Student: The target is a bacteriocin immunity protein from Lactiplantibacillus: MCNVKSEVQGIIQDLYQELAPTAANQEIRAALLKAHQQLKQAPQLDHALIKRLTNDVTYNIFTKQLRLTPTENLLVSELLSVSHRLSA

The starting binder is a nanobody: ELQLVESGGGLVQAGGSLTVSCAASGFTFGIRYMGWSRQAPGKERELVAMIDDSGTTNYADTVEGRFTISRDNAKNTLYLQMNSLKPEDTAMYYCVALVIGAVDPNGGNKFYWGQGTQVTVSG

Here is the predicted structure of the unmutated complex.
Amino acid sequence: MCNVKSEVQGIIQDLYQELAPTAANQEIRAALLKAHQQLKQAPQLDHALIKRLTNDVTYNIFTKQLRLTPTENLLVSELLSVSHRLSA
Amino acid sequence: ELQLVESGGGLVQAGGSLTVSCAASGFTFGIRYMGWSRQAPGKERELVAMIDDSGTTNYADTVEGRFTISRDNAKNTLYLQMNSLKPEDTAMYYCVALVIGAVDPNGGNKFYWGQGTQVTVSG
């Protein structure tokens, strides 16, 4: 539980670094940066923030039909898994 | 292999309603993200709605307030209720699933598409 915030922060940072700064990735990178800044300012993990982040990421993957690298796909999968655990 | 089969398309008068369905079969375990995409003649494919496994939805501005996406996880079935239909809604409607974290030696996300169901709105 205390470790979940650190886990999420690590995934967000790694995914941001893995996503090349291209036009296709711009919206996802912006969402990750915003979430990073919001998590830094909050003492507790905001479950709704993580749900909004995963929704934004998934929406952009769908609408732009993005092909993720294996590393990016793994990191997105881990982020989705954390979000699912928080919703349970 | 995951297969998606749409049904329920047809001819409907402008202002009418229609529900299209998508049955998922084969490997269906853990499909978290599904949606409806449409393509009208001479136009680019457009994602009109998406839904996750918890029921969170997103809609394109062009259909907001008129279309409702839903899913029955027990039946592996996705629905799109279309109300107040307009001639510009005429298109082939495709069921689409996004699988992230799929086991693949080469990695990467996968999109699965159905063959589509035609919706024609006469006006």

Where do they meet?

Tutor: The nanobody covers a helical surface of the target that includes K51, T58, Y59, I61, F62, N73 and L80, along with the loop from Q65 to T69. Numbering is sequential along each chain and follows no antibody scheme. Every structure and effect on binding we discuss is computed rather than measured.

Student: In the binder's CDR3, L98 rests against target I61 and F62. What does L98V do?

Tutor: It is predicted to weaken binding greatly, and no reliable binding arrangement emerges. Valine is also hydrophobic, but it is a carbon shorter and probably cannot reach far enough to fill this space.

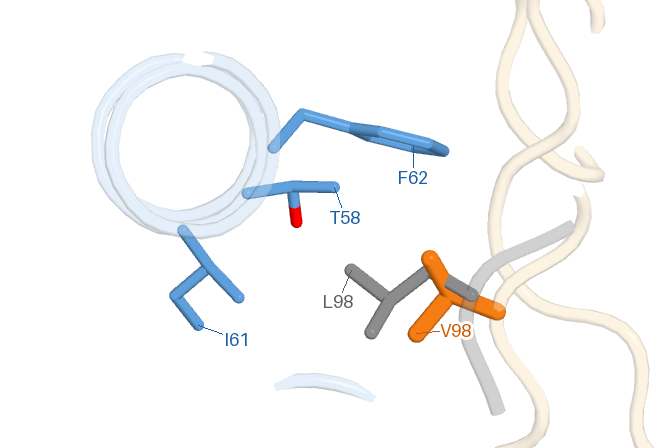
L98V laid onto the earlier pose, with the old side chain gray, the new one orange, and target T58, I61 and F62 blue. Dashes in these pictures mark polar contacts in a single prediction; the description keeps to bonds found in a majority of the models.

Student: D52 in CDR2 forms a salt bridge with target K51. What about D52K?

Tutor: The variant is predicted to bind worse, and its placement is uncertain. Reversing the charge puts two lysines near each other, where they likely repel.

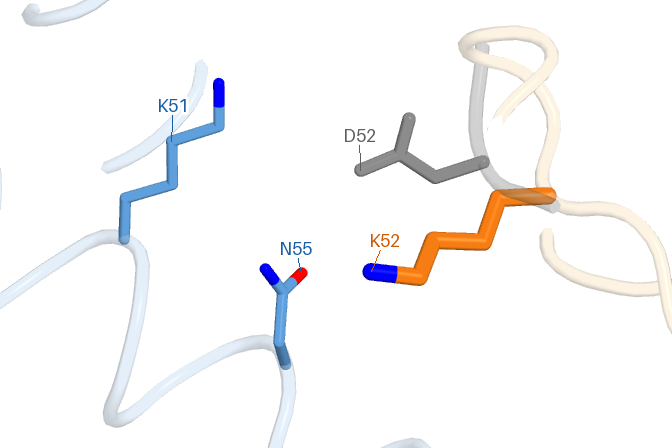
D52K with target K51 and N55.

Student: R32 in CDR1 only grazes target H84. How does R32K fare?

Tutor: Predicted binding is about the same, so the swap is not kept. The lysine finds no lasting partner. Binder D52 also loses its salt bridge with target K51, which suggests that this pairing is dispensable.

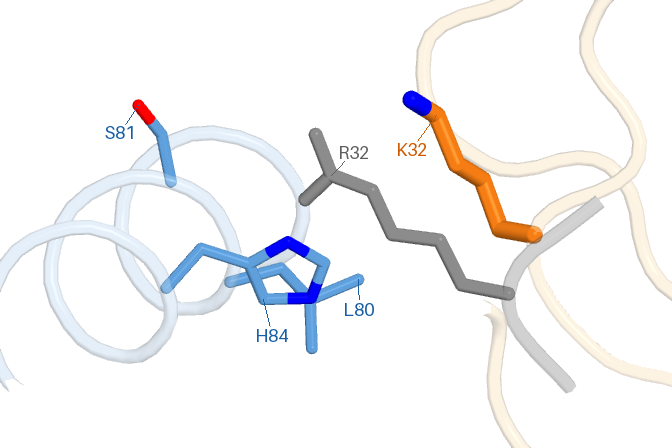
R32K with target L80, S81 and H84.

Student: G35 in CDR1 lies just within reach of target F62. What happens with G35D?

Tutor: The modelled interface deteriorates sharply, leaving no trustworthy pose. Glycine probably leaves room for the target's phenyl ring, whereas aspartate would crowd it and bury a charge.

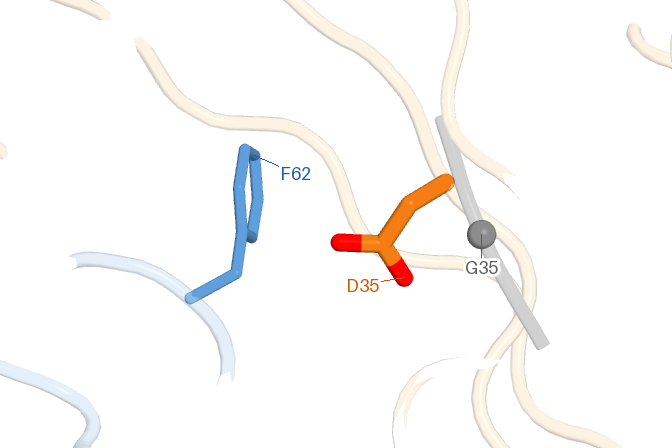
G35D with target F62.

Student: G101 in CDR3 makes a backbone hydrogen bond to target N73. And G101Y?

Tutor: That is predicted to destabilize the complex, and the binder cannot be placed with confidence. A bulky ring may keep the backbone from approaching target N73, or the loop may need glycine's flexibility.

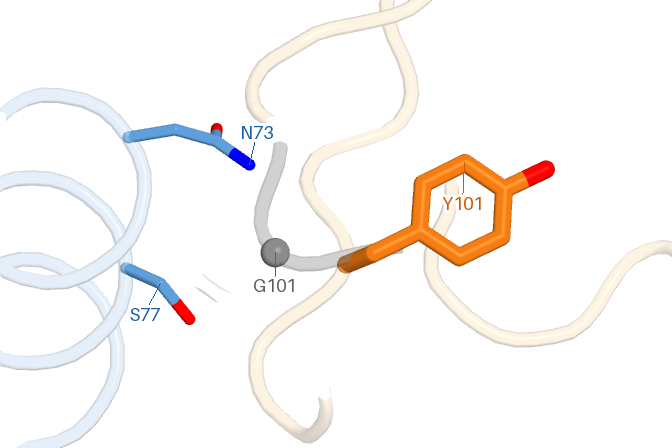
G101Y laid onto the earlier pose, with target N73 and S77.

Student: Back at binder L98, against target I61 and F62, what does L98S give?

Tutor: A much weaker modelled interaction, with no dependable arrangement. Serine is small and polar. Together with the valine result, this suggests that the patch needs a hydrophobic side chain with leucine's reach.

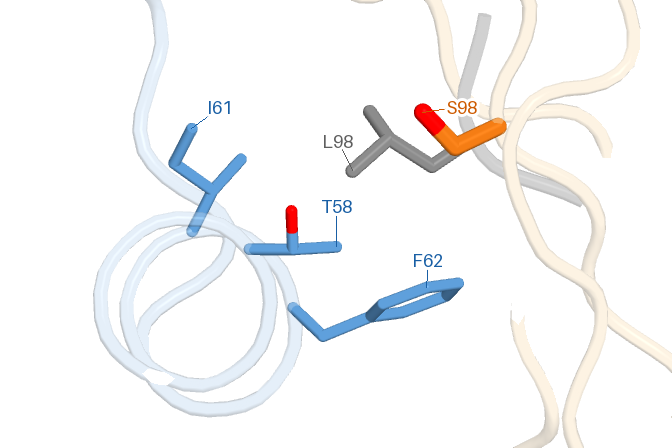
L98S laid onto the earlier pose, with target T58, I61 and F62.

Student: G108 in CDR3 also has a backbone hydrogen bond to target N73. What about G108R?

Tutor: It is predicted to strengthen binding, and this becomes the best design so far. The arginine lies along target R67 and hydrogen-bonds to its backbone, so its length and hydrogen-bond donors probably let it grip the loop despite the like charges. Elsewhere, binder R32 gains hydrogen bonds to target N55 and T58, while the salt bridge to target K51 disappears.

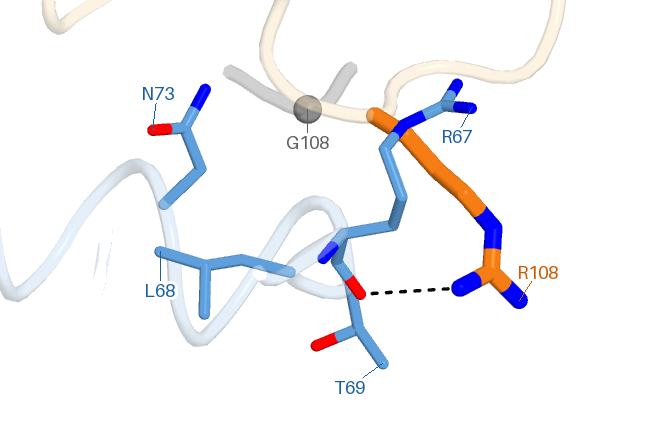
G108R with target R67, L68, T69 and N73.

Student: S54 in CDR2 has no consistent contact with the target. What does adding S54D do?

Tutor: The modelled interface improves, and the swap is carried forward with G108R. The aspartate forms a salt bridge with target K51, which likely helps by giving that lysine a partner again. Binder I100 also gains a backbone hydrogen bond to target N73.

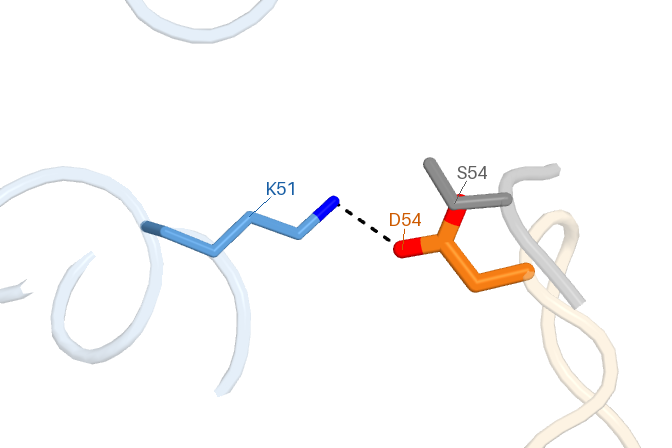
S54D with target K51.

Student: Y33 in CDR1 sits against target T58, Y59 and F62, and hydrogen-bonds to the backbone of Y59. How does Y33W compare?

Tutor: Predicted binding is essentially unchanged, so tyrosine stays. Tryptophan covers the same residues and hydrogen-bonds to target T58 instead, while binder I100 loses its bond to target N73. The gains and losses may cancel.

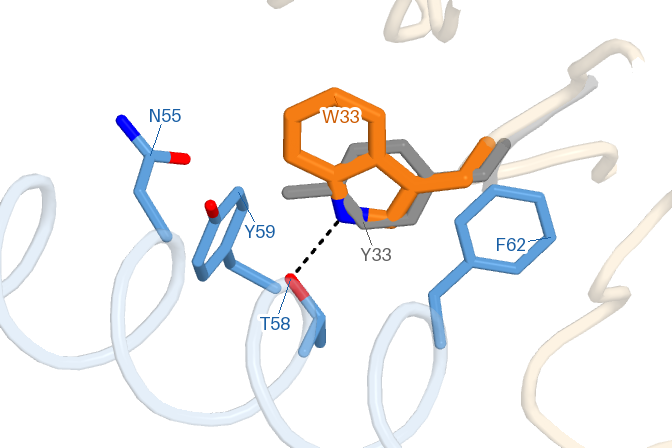
Y33W with target N55, T58, Y59 and F62.

Student: What about I100H/G107K/F111T in CDR3? I100 contacts target T58, N73, V76, S77 and L80; G107 brushes target L68 to P70 and N73; F111 meets target I61, F62, Q65 and R67.

Tutor: This variant is predicted to bind far worse, and has no credible pose. Replacing two hydrophobic side chains with more polar ones plausibly undoes much of the CDR3 packing, though no single swap can be blamed.

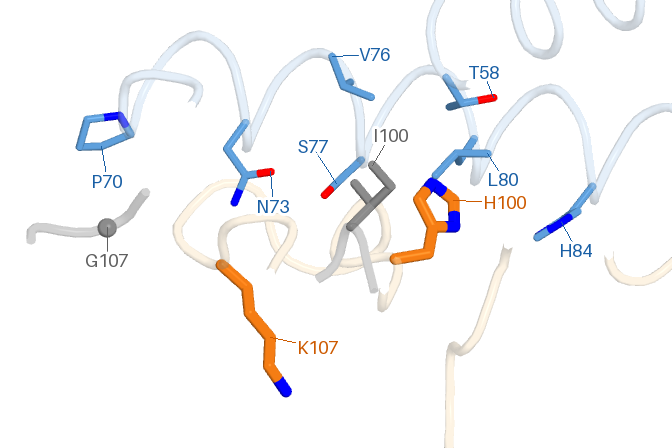
I100H and G107K laid onto the earlier pose, with target T58, P70, N73, V76, S77, L80 and H84.

Student: Binder Y33 and F111 both touch target F62 and its neighbors. What comes of Y33H/F111N?

Tutor: The pair is predicted to destabilize the complex severely, leaving the binder's position unresolved. Both replacements are smaller and more polar, so target F62 probably loses cover. This and the previous variant both remove binder F111, which is suggestive, but neither isolates it.

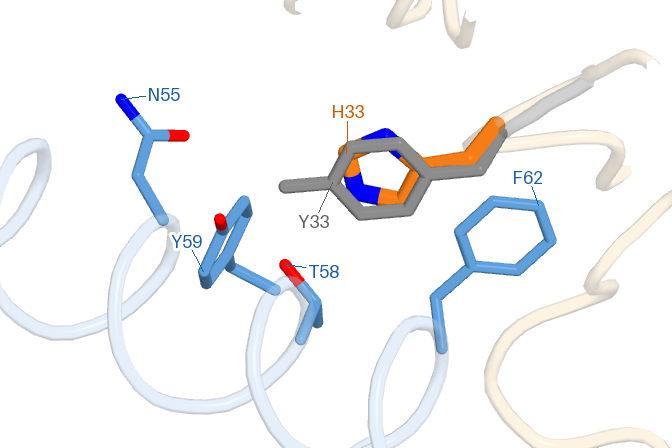
Y33H laid onto the earlier pose, with target N55, T58, Y59 and F62.

Student: N58 in CDR2 now only skims target Y59. What does N58K change?

Tutor: The modelled interaction holds about level, and the swap is not adopted. Lysine lays its long chain against target Y59, but binder I100 loses its bond to target N73, perhaps offsetting that contact.

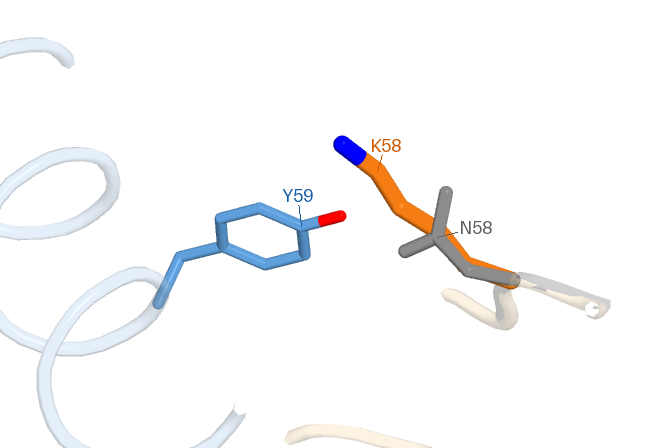
N58K with target Y59.

Student: Returning to binder G35, at the edge of target F62, what about G35N?

Tutor: It is predicted to weaken binding by a large margin. Asparagine does press against target F62, but binder R32 loses its hydrogen bonds to target N55 and T58. Since neutral asparagine and charged aspartate both fare badly, the likely problem is bulk that shifts the binder.

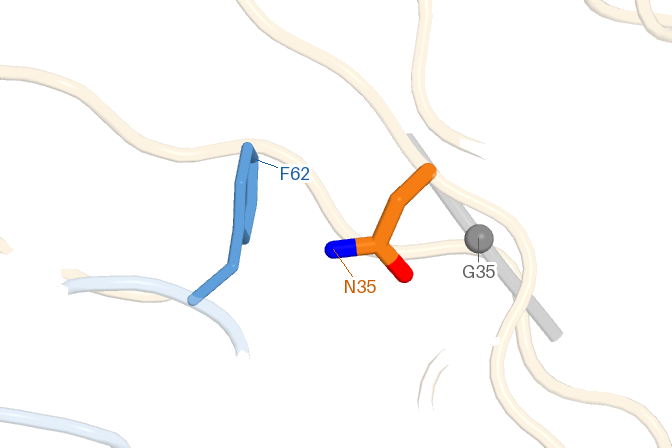
G35N with target F62.

Student: Its CDR1 neighbor M34 has only a glancing contact with target F62. And M34F?

Tutor: The modelled interface deteriorates. Phenylalanine hardly reaches target F62 either, and binder R32 again loses its hydrogen bonds. This position usually faces a nanobody's core, so a rigid ring may disturb CDR1 from within.

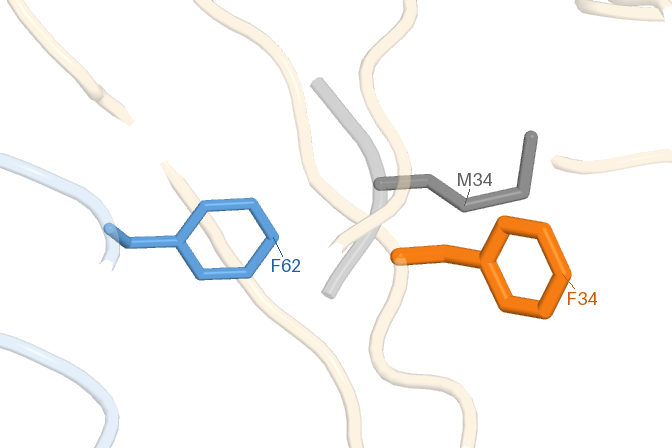
M34F with target F62.

Student: Binder R32 hydrogen-bonds to target N55 and T58 and leans on L80, while N106 in CDR3 grazes target P70. What does R32V/N106D do?

Tutor: The modelled interaction gets stronger, making this the best design so far. Valine has no stable target contact, but D106 forms a salt bridge with target R67. Binder I31 and Y33 settle against target L80, and binder D52 regains its bridge to target K51. Either the new charge pair or the rearrangement around CDR1 could be responsible.

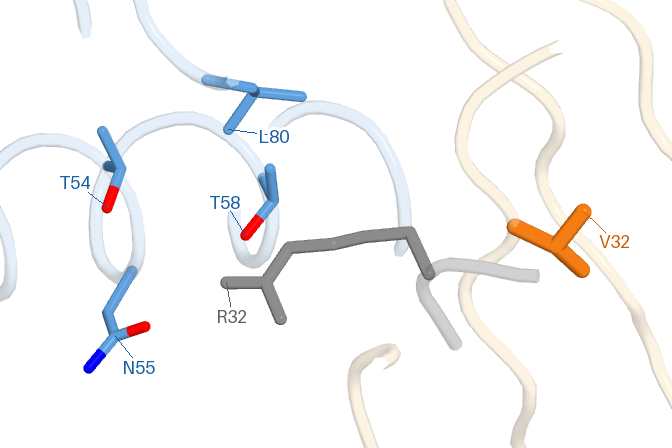
R32V with target T54, N55, T58 and L80.

Student: In that design, binder Y33 touches target T58, F62 and L80. What does Y33W do here?

Tutor: It is predicted to stabilize the complex, and it is kept. Tryptophan hydrogen-bonds to target T58 and covers T58, Y59 and F62, while binder V32 now fits against target T58 and L80. The same swap was neutral before R32V/N106D, so context matters. Perhaps a smaller neighbor lets the larger ring settle.

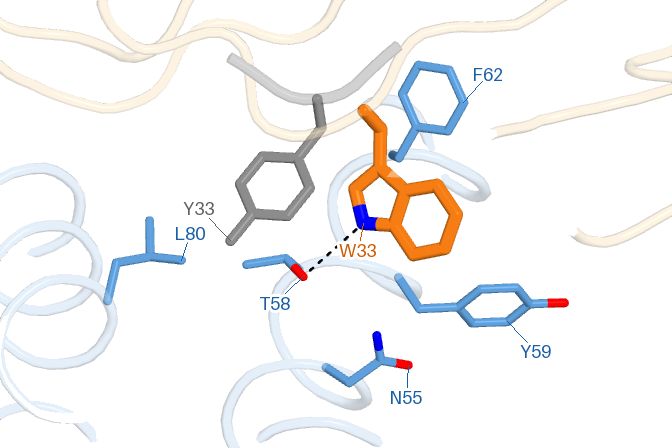
Y33W with target N55, T58, Y59, F62 and L80.

Student: With binder V32 against target T58 and L80, how does V32Q fare?

Tutor: It is predicted to bind much worse. Glutamine still reaches target L80 but loses T58, and binder G101 loses its backbone bond to target N73. Long, polar arginine and lysine were accommodated beside tyrosine, so the apparent need for a compact hydrophobic residue may depend on having W33 next door.

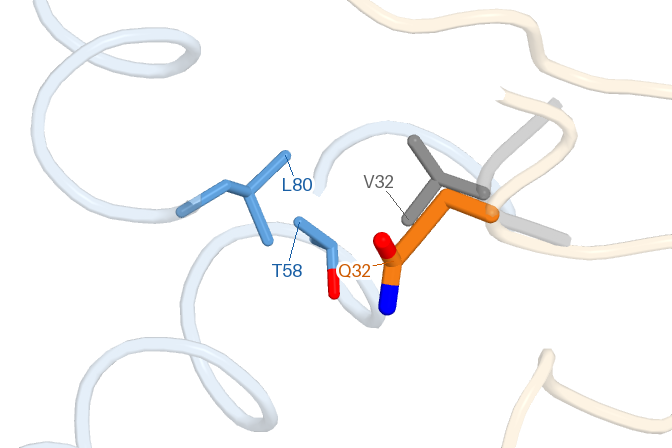
V32Q with target T58 and L80.

Student: Binder D106 has its salt bridge with target R67. What about D106E?

Tutor: Predicted binding stays much the same, and aspartate remains. Glutamate loses the bridge and merely brushes target P70, so that charge pair probably contributes little here.

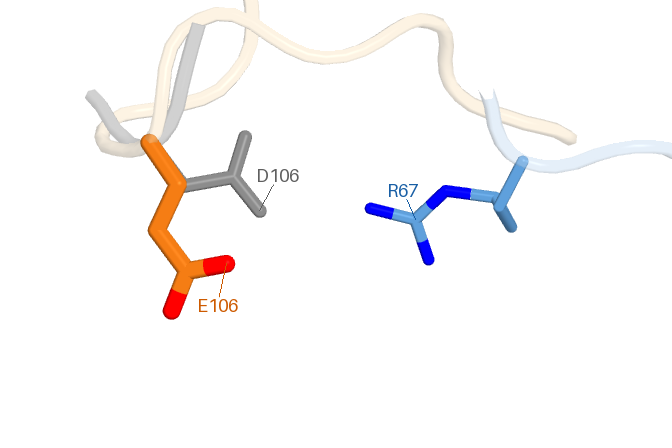
D106E with target R67.

Student: Binder D52 now hydrogen-bonds to target N55, binder N58 rests on target Y59, and binder G107 has a backbone bond to target N73. What happens with D52N/N58K/G107E?

Tutor: The combination is predicted to strengthen binding and becomes the best design so far. Each new residue keeps its predecessor's contact, while binder D106 loses its salt bridge and binder M50 loses touch with target T63. The contacts do not explain the gain. N58K alone was neutral in an earlier design, and none of these swaps can be credited individually.

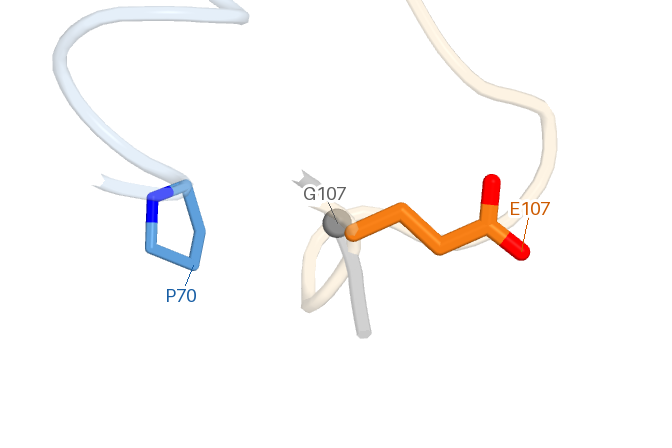
G107E with target P70.

Student: Which design is best overall?

Tutor: That one, which is predicted to bind far better than the start and has a confidently modelled interface. It carries R32V/Y33W/D52N/S54D/N58K/N106D/G107E/G108R.

Its sequence is: ELQLVESGGGLVQAGGSLTVSCAASGFTFGIVWMGWSRQAPGKERELVAMINDDGTTKYADTVEGRFTISRDNAKNTLYLQMNSLKPEDTAMYYCVALVIGAVDPDERNKFYWGQGTQVTVSG

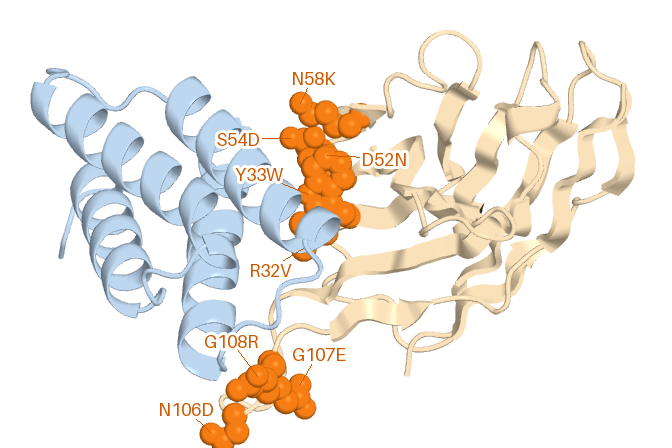
The whole final complex, with the target pale blue, the binder pale orange, and side chains that differ from the start as orange spheres.

Student: So what does this target want from a binder?

Tutor: The predictions favor hydrophobic cover around target F62, supplied by binder W33, L47, M50, V96, L98 and F111. Position 98 appears to need leucine's reach, and tryptophan at 33 does well with compact valine at 32. That valine and binder I100 cover target L80, with I100 extending to target V76 and S77.

Around this core, they favor polar partners: an aspartate at binder 54 for target K51, and an arginine at binder 108, which ends up along target L68, T69 and P70. Binder G101, E107 and R108 make backbone hydrogen bonds to target N73, while binder N109 bonds to the backbone of target L66 and L68.

On the binder, the predictions argue against adding bulk at G35 or G101, shortening L98, or placing a ring at 34, lysine at 52, or glutamine at 32 beside W33. They also disfavor trading several hydrophobic contacts for polar residues at once.